The target was an organic solvent tolerance-like N-terminal domain-containing protein from Alphaproteobacteria. Its binding site lay along an exposed β-strand, where charged and nonpolar side chains mingle, and took in the neighboring strands and loops.

Target sequence: MNKAGAFIIASFFACGAASAQLAPAVSDAPIDITGDRLEVVDEVATWTGNVRAVQGEAILTAQKLIADLDDGGAFSKIRATGGVRYSNGKDAITGKVGVYDSEKRTITISDDVVVTQGEQVMTGGRLIYWVDTGRILFTAPEGRRIRGIFYAKQKPEQS

Starting minibinder, 85 residues: SGELAIEQILRNLSRRPVADIEYVIRSKGVDLDVLIKNGQIRMTYDDDGFGFPAGDELILDANDPNDLFALAQLLRAIIRYLRSR

The predicted pose of the binder on its target:
Amino acid sequence: MNKAGAFIIASFFACGAASAQLAPAVSDAPIDITGDRLEVVDEVATWTGNVRAVQGEAILTAQKLIADLDDGGAFSKIRATGGVRYSNGKDAITGKVGVYDSEKRTITISDDVVVTQGEQVMTGGRLIYWVDTGRILFTAPEGRRIRGIFYAKQKPEQS
Amino acid sequence: SGELAIEQILRNLSRRPVADIEYVIRSKGVDLDVLIKNGQIRMTYDDDGFGFPAGDELILDANDPNDLFALAQLLRAIIRYLRSR
Repeated sequence: MNKAGAFIIASFFACGAASAQLAPAVSDAPIDITGDRLEVVDEVATWTGNVRAVQGEAILTAQKLIADLDDGGAFSKIRATGGVRYSNGKDAITGKVGVYDSEKRTITISDDVVVTQGEQVMTGGRLIYWVDTGRILFTAPEGRRIRGIFYAKQKPEQS
Repeated sequence: SGELAIEQILRNLSRRPVADIEYVIRSKGVDLDVLIKNGQIRMTYDDDGFGFPAGDELILDANDPNDLFALAQLLRAIIRYLRSR
């Protein structure tokens, strides 16, 4: 029951993308966050304006990012808003809101979600990405379908 | 924590050029504001304890190594104060 329901639609397995799992993200690298303004009140850090968060090859951009800090300086939850783009160096995900949950080890991107993997493009309402494995679960907005655009393989141009 | 936020300022001060950014830190009774813009650094500091006395705005040159060194030493002193609380 749960095994079939957990299959990642974003793998596009039926469309010949059997290797279409997203690359895992490096979990132990430090997170470097930059922006136009950093406000820290007690254990909450807020970046605003042209926010960029980098961890290894993973890059997230947004207009605003709110991070909860523990006493050891680790992020427990990071919320990004104002148009979110996430890339792991190969794959990209865009949406309006992004949430990293350190306990679940997930990135959830929602609202007008677009996933790009090479020339393949998929759209949907919400995407959950498990950073340790690269698995994704992609769901449609209520009353709609997940849409994918795929291209036939082409030989790379030599340059 | 405010200590980690000040470490972000210190990291920025080692860049060339120093990046434009506004910092606002409110932690453990410390109020620290640092604005870096167009080669100028404006800093204000206040605390509610026996730390450093409140003062007027400090204006520094982001392109002057002596100003950057002095600011870094002050920021390290603020970190030590925050850790003592």

Every structure and outcome described here was a computed view of the interface, not a laboratory result.

In the starting model, the binder's first strand paired with the target's backbone from D36 to D42, and its first helix lay alongside. Each step mutated the parent sequence, meaning the best design so far, and was judged against it.

The first step combined I21N and Y23L in the binder's first strand, where I21 had rested against target G35 and D36, and Y23 against target L38. Predicted binding worsened sharply, and no reliable bound arrangement emerged. Asparagine favors strands less than isoleucine does, and leucine lacks tyrosine's broad ring, but either mutation could have been responsible.

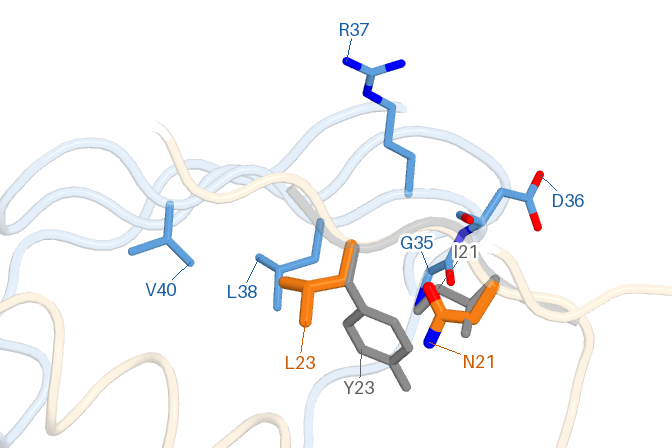
I21N and Y23L near target G35 to L38 and V40, with old side chains in gray, new ones in orange and target residues in blue. Each close-up shows one of several predicted models, with close polar atoms joined by dashes; the discussion ignores those that don't recur across predictions.

Next came Q8V, in the first helix, where the glutamine had only grazed target D32 and I33. The variant's computed affinity stayed about level with that of the parent sequence. Valine brushed target L38, and binder S27 gained a hydrogen bond to the backbone of target D42. One marginal contact had apparently replaced another, and the mutation was not kept.

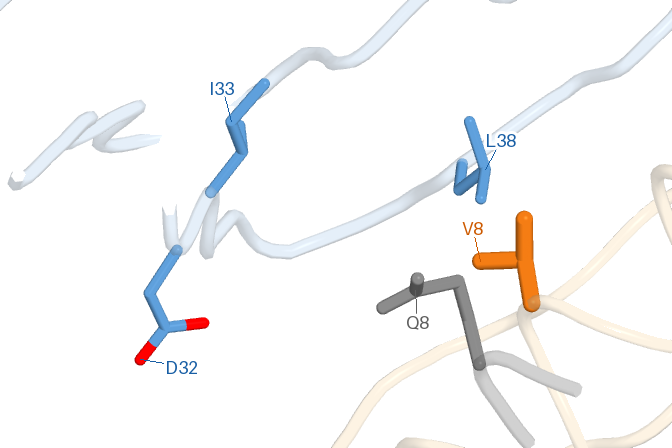
Q8V beside target D32, I33 and L38.

E22R and R26S altered the pairing strand. Binder E22 had hydrogen-bonded to the backbone of target D36 and L38 and formed a salt bridge with R37, while binder R26 had paired with V40 and D42 and packed against V41. The predicted verdict was greatly reduced binding. R22 kept the backbone bonds but brought a positive charge close to target R37, and S26 retained only the bond to V40. Charge repulsion and shortened pairing may both have contributed.

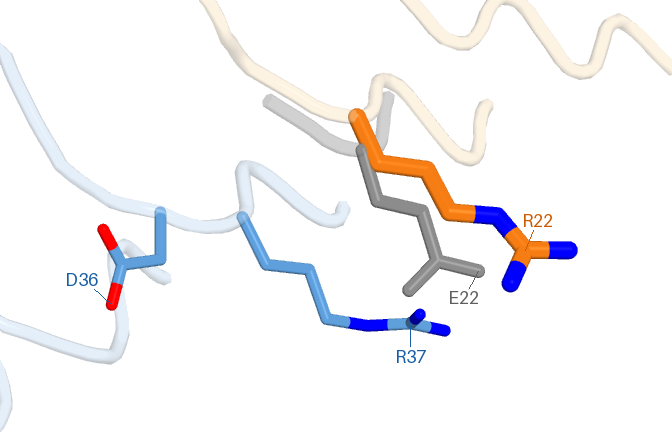
E22R beside target D36 and R37.

The following step joined S1W to V24Y. Binder S1 had made a backbone hydrogen bond to target E43, and V24 had paired with target L38 and V40 while touching E39. The modelled consequence was weakened binding. Tryptophan spread over target V40, E43, A45, L69 and F75 and hydrogen-bonded to the E43 backbone, while tyrosine kept the pairing and also reached V41. These added contacts did not explain the loss.

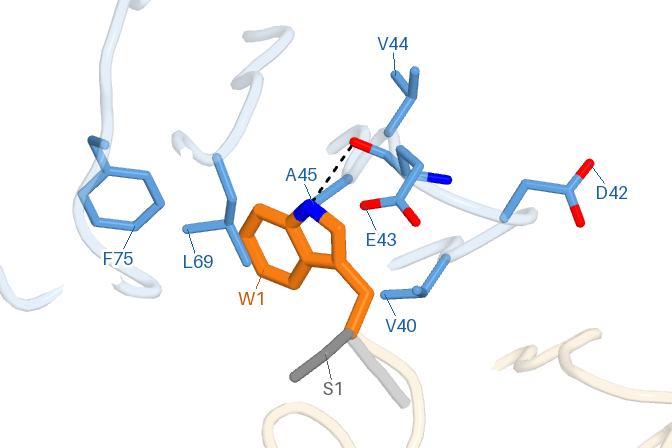
S1W among target V40, E43, A45, L69 and F75.

A5M lengthened a helix side chain that had sat against target V40. Taken on its own, it appeared to disfavor binding in the prediction. Methionine reached target L38, V40, W47, L69 and F75, and binder I25 and S27 gained contacts too. Nonpolar burial usually helps, but a larger residue here may have disturbed the seating of the helix.

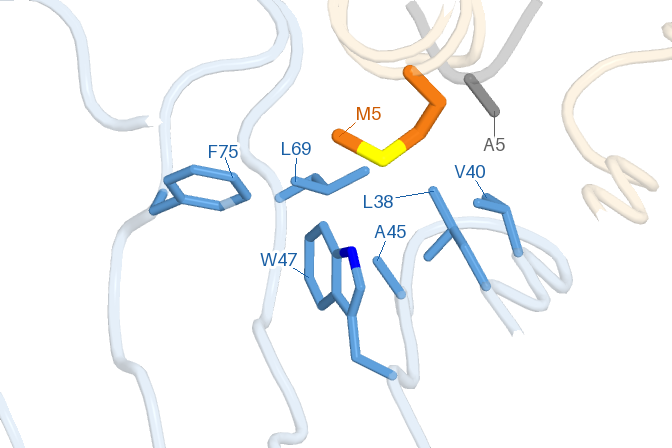
A5M among target L38, V40, W47, L69 and F75.

S1F and I21P replaced the serine bonded to target E43 and the isoleucine lying on target G35 and D36. This variant showed a large loss of predicted affinity, and the model could not place it with confidence. Proline lacks an amide hydrogen and tends to distort strands, making it a plausible cause, although the phenylalanine's effect was not separated.

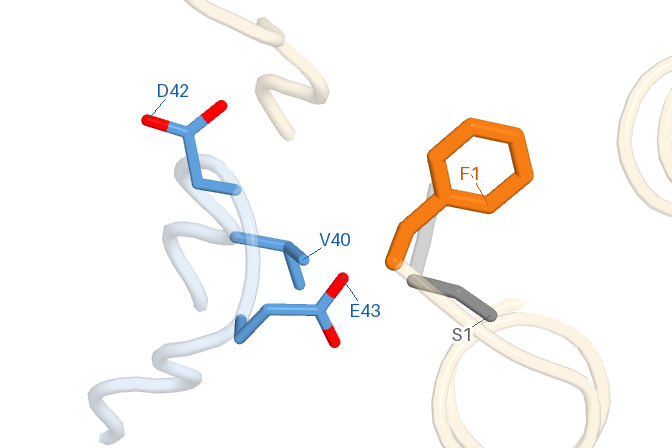
S1F near target V40, D42 and E43.

I21T changed the same isoleucine, over target G35 and D36, by itself. Predicted binding improved. Threonine only skimmed target G35, D36 and R37, but binder A5 now touched target L38, and binder R11 formed a salt bridge with target D32. Unlike asparagine or proline, threonine preserves isoleucine's strand-favoring β-branch, and its smaller, more polar side chain may have let the binder settle better against this polar stretch. The I21T variant became the parent sequence.

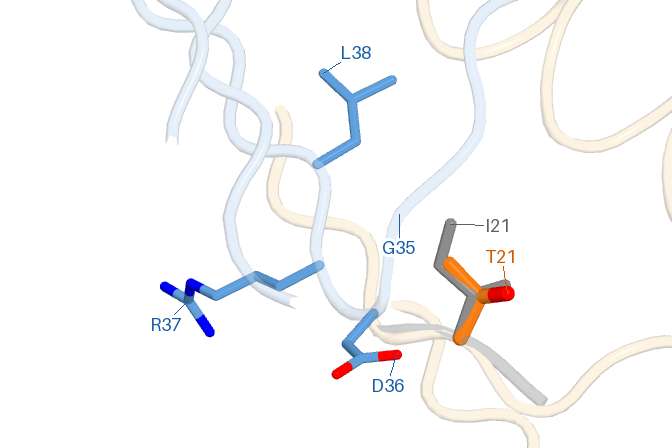
I21T beside target G35, D36, R37 and L38.

A19R and I25L were then introduced together. Binder A19, in the loop before the first strand, had no persistent contact with the target, and I25 had scarcely reached target V40. The variant's computed affinity rose above that of the parent sequence. R19 hydrogen-bonded to target T34, lay against G35 and formed a salt bridge with D36, while L25 packed against V40. The contacts of binder A5 with target L38 and binder R26 with target V41 were lost. Charge pairing and closer nonpolar packing were both plausible benefits, and neither was tested alone. Both mutations joined I21T in the parent sequence.

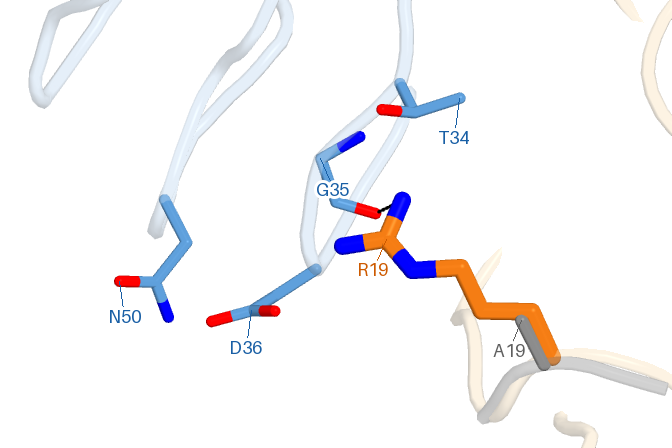
A19R beside target T34, G35, D36 and N50.

R16E reversed the charge of a binder loop residue that made no lasting contact with the target. The predicted verdict was essentially unchanged binding. Glutamate also stayed clear of the target, although binder R26 regained its contact with target V41. The position was probably too remote for its charge to matter, and the parent sequence stood.

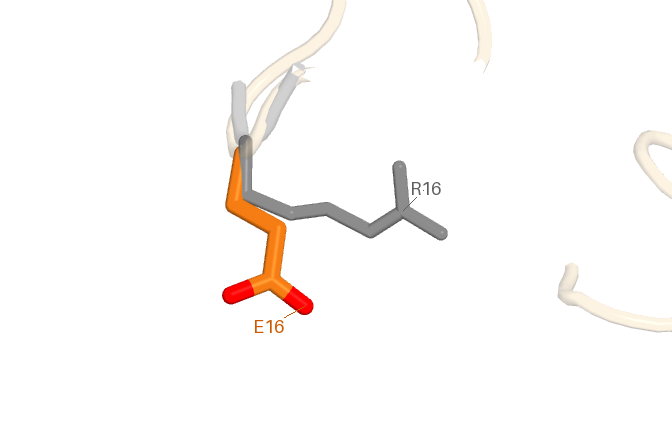
R16E, with no target residue close enough to be drawn.

D46N removed a charge from the binder's third strand, at another position without steady target contact. The modelled consequence was preserved binding. Asparagine likewise stayed out of the interface, which probably explained its neutrality, and a new contact between binder L4 and target F75 brought no evident benefit. The mutation was set aside.

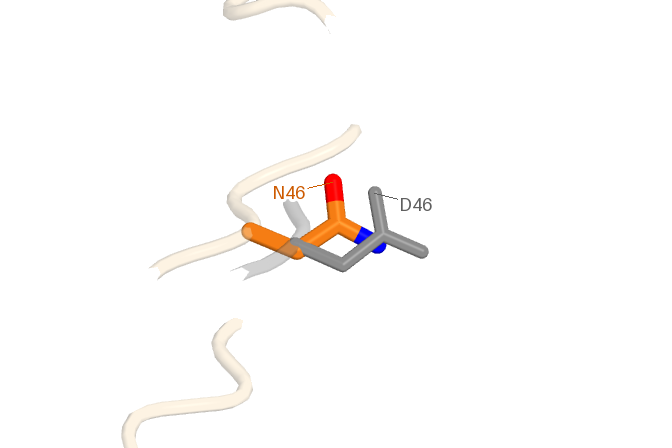
D46N, with no target residue near enough to be shown.

L4M was paired with F50E. In the parent sequence, binder L4 lay against target W47 and L69, whereas binder F50 occupied a loop with no regular target contact. Together, the mutations appeared to be neutral for predicted binding. Methionine kept W47 but lost L69, E50 remained unengaged, and binder R26 touched target V41. Another flexible nonpolar residue thus seemed acceptable at position 4, but neither mutation was carried forward.

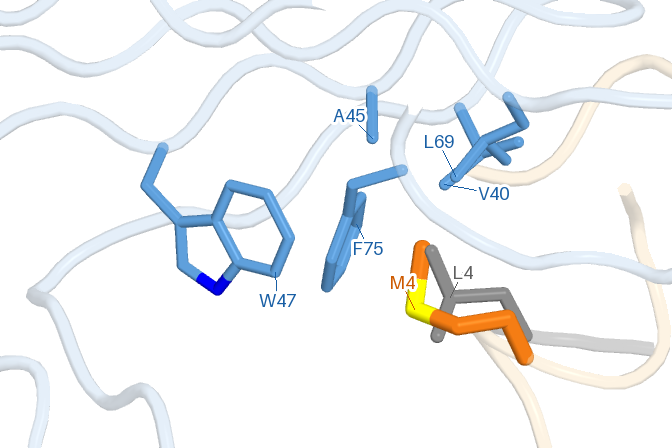
L4M among target V40, A45, W47, L69 and F75.

S1Q and R26M replaced the serine bonded to target E43 and the arginine whose backbone paired with target V40 and D42. The variant showed a loss of predicted affinity. M26 maintained the pairing and packed against target V41, while Q1 bonded to the backbone of target D71 instead of E43. The shifted N-terminal contact may have been costly, as may the removal of a positive charge near acidic D42.

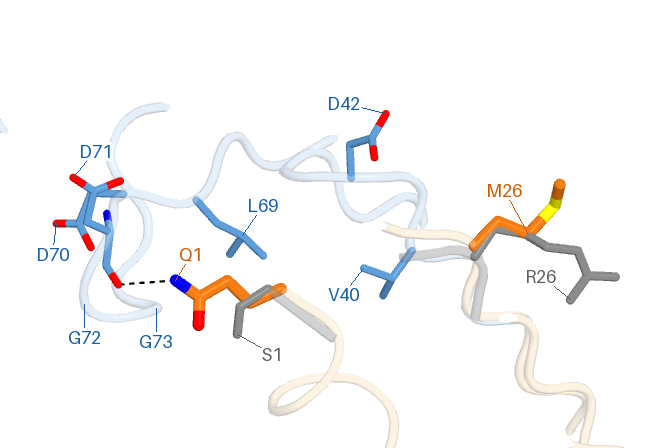
S1Q and R26M near target V40, D42 and the stretch from L69 to G73.

Y23K and L25W changed the strand residues that covered target L38 and V40, respectively. Predicted binding fell steeply, leaving no dependable model of the complex. Lysine would have brought a charge to a nonpolar surface, and tryptophan may have been too bulky for the space beside V40. Their effects could not be told apart.

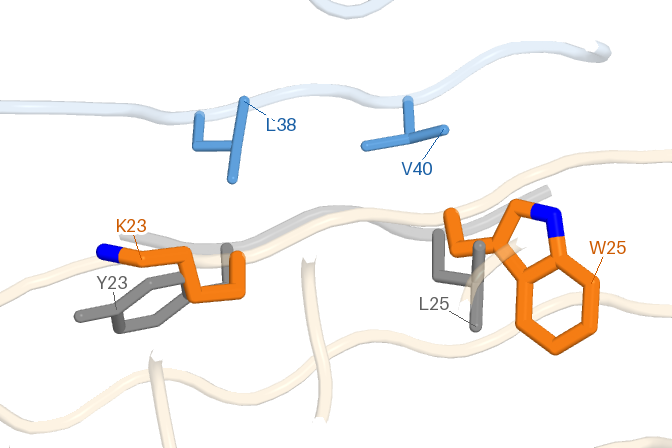
Y23K and L25W beside target L38 and V40.

Q8Y returned to the helix glutamine, which in this parent sequence rested on target L38. The variant's computed affinity remained roughly level. Tyrosine hydrogen-bonded to the backbone of target I31 and packed against I33, L38 and W47, yet earned no place in the parent sequence. Together with Q8V, this suggested a tolerant position where extra contact added little.

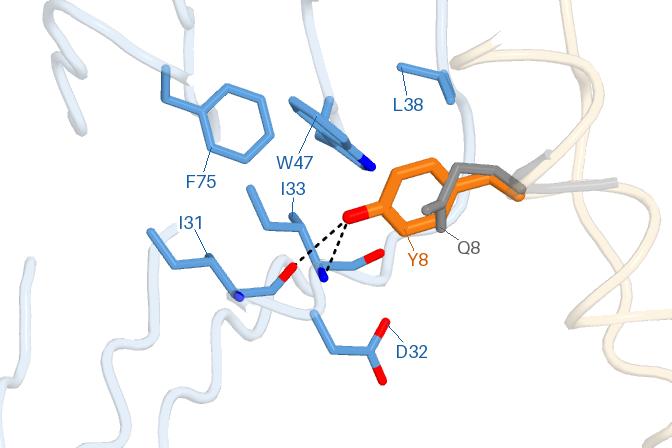
Q8Y among target I31, I33, L38 and W47.

E22H replaced the glutamate that paired with target D36 and L38 and formed the salt bridge with R37. The predicted verdict was reduced binding. Histidine retained the backbone bonds, and both touched and hydrogen-bonded to R37, but the salt bridge was gone. A largely neutral partner was apparently a poor substitute for a negative charge, consistent with the earlier variant containing E22R.

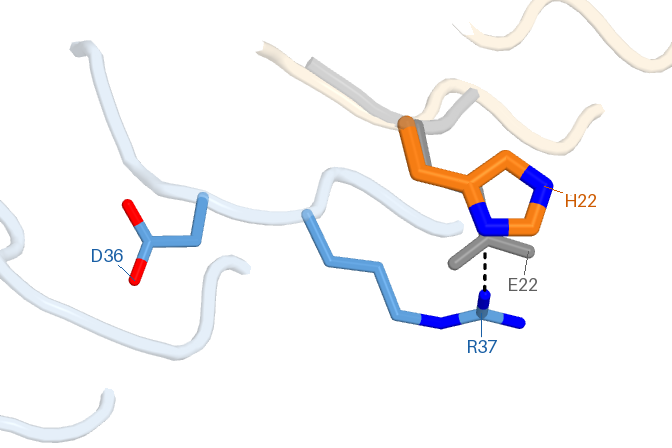
E22H beside target D36 and R37.

L4H placed a polar ring where leucine had lain against target W47 and L69. The modelled consequence was weakened binding. Histidine left both residues and touched target F75 instead, while binder Q8 came into contact with W47. Given that the variant containing methionine had held level, this patch probably preferred a nonpolar side chain.

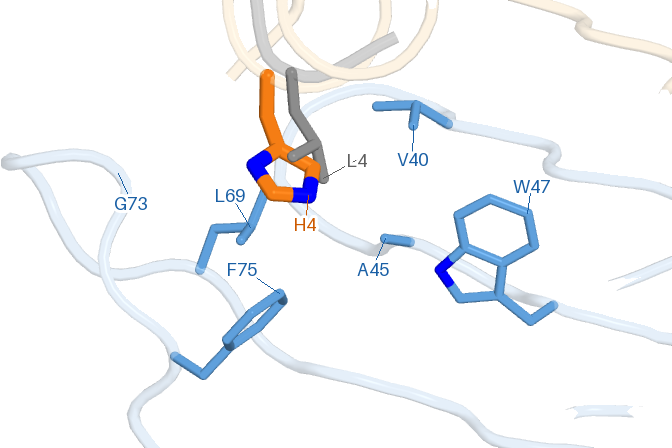
L4H among target V40, W47, L69 and F75.

A5Y put an aromatic ring in place of the alanine against target V40. By itself, it appeared to lower predicted affinity. Tyrosine still touched V40, and binder L4 and Q8 reached target F75 and W47, respectively, but binder S1 lost its bond to target E43. As with A5M, the added bulk may have displaced the helix.

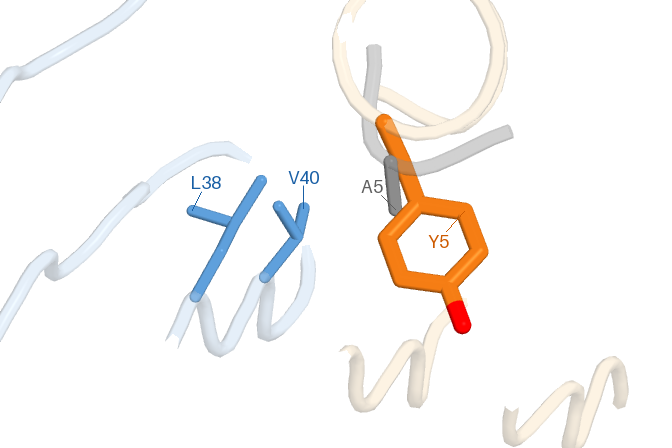
A5Y beside target L38 and V40.

Y23R and L25F again replaced the tyrosine on target L38 and the leucine on target V40. This variant suffered a large loss of predicted affinity and had no credible docked structure. Like Y23K with L25W, it combined a positive charge with a larger aromatic residue, so the failure could have reflected either a poorly accommodated charge or crowding.

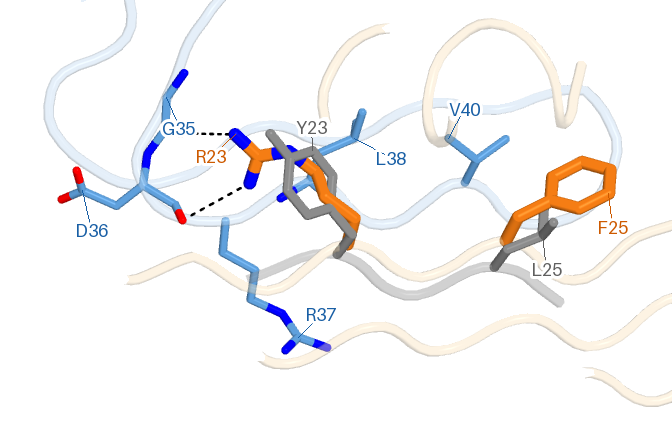
Y23R and L25F near target G35 to L38 and V40.

The best design overall carried A19R, I21T and I25L. Its interface was modelled with confidence, and its predicted binding was far better than that of the starting design.

Final sequence: SGELAIEQILRNLSRRPVRDTEYVLRSKGVDLDVLIKNGQIRMTYDDDGFGFPAGDELILDANDPNDLFALAQLLRAIIRYLRSR

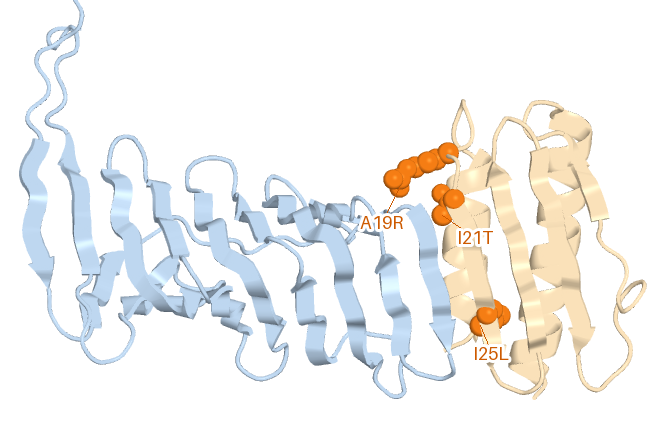
The whole final complex, with the target in pale blue, the binder in pale orange and the side chains that differ from the start as orange spheres.

For this target, the predictions favored a binder strand whose positions 22, 24 and 26 paired with the backbone from target D36 to D42, flanked by complementary charges. Glutamate at binder position 22, facing target R37, had the most direct support, while arginines at 19 and 11 met target D36 and D32. Small, β-branched threonine suited position 21. Over the target's nonpolar L38, V40, W47 and L69, the favored binder residues were tyrosine at 23, leucine at 25, leucine or perhaps methionine at 4, and a small alanine at 5. Binder S1, V24 and R26 were best left in place, though they were changed only in pairs, whereas positions 8, 16, 46 and 50 tolerated the substitutions tried.

The predictions disfavored loss of the negative charge at position 22, bulk at 5 and a polar ring at 4. They also disfavored variants with asparagine or proline at 21, and those combining a positive charge at 23 with an aromatic residue at 25. Additional contacts did not by themselves raise predicted affinity, which seemed to depend more on matching size and charge around an intact strand pairing.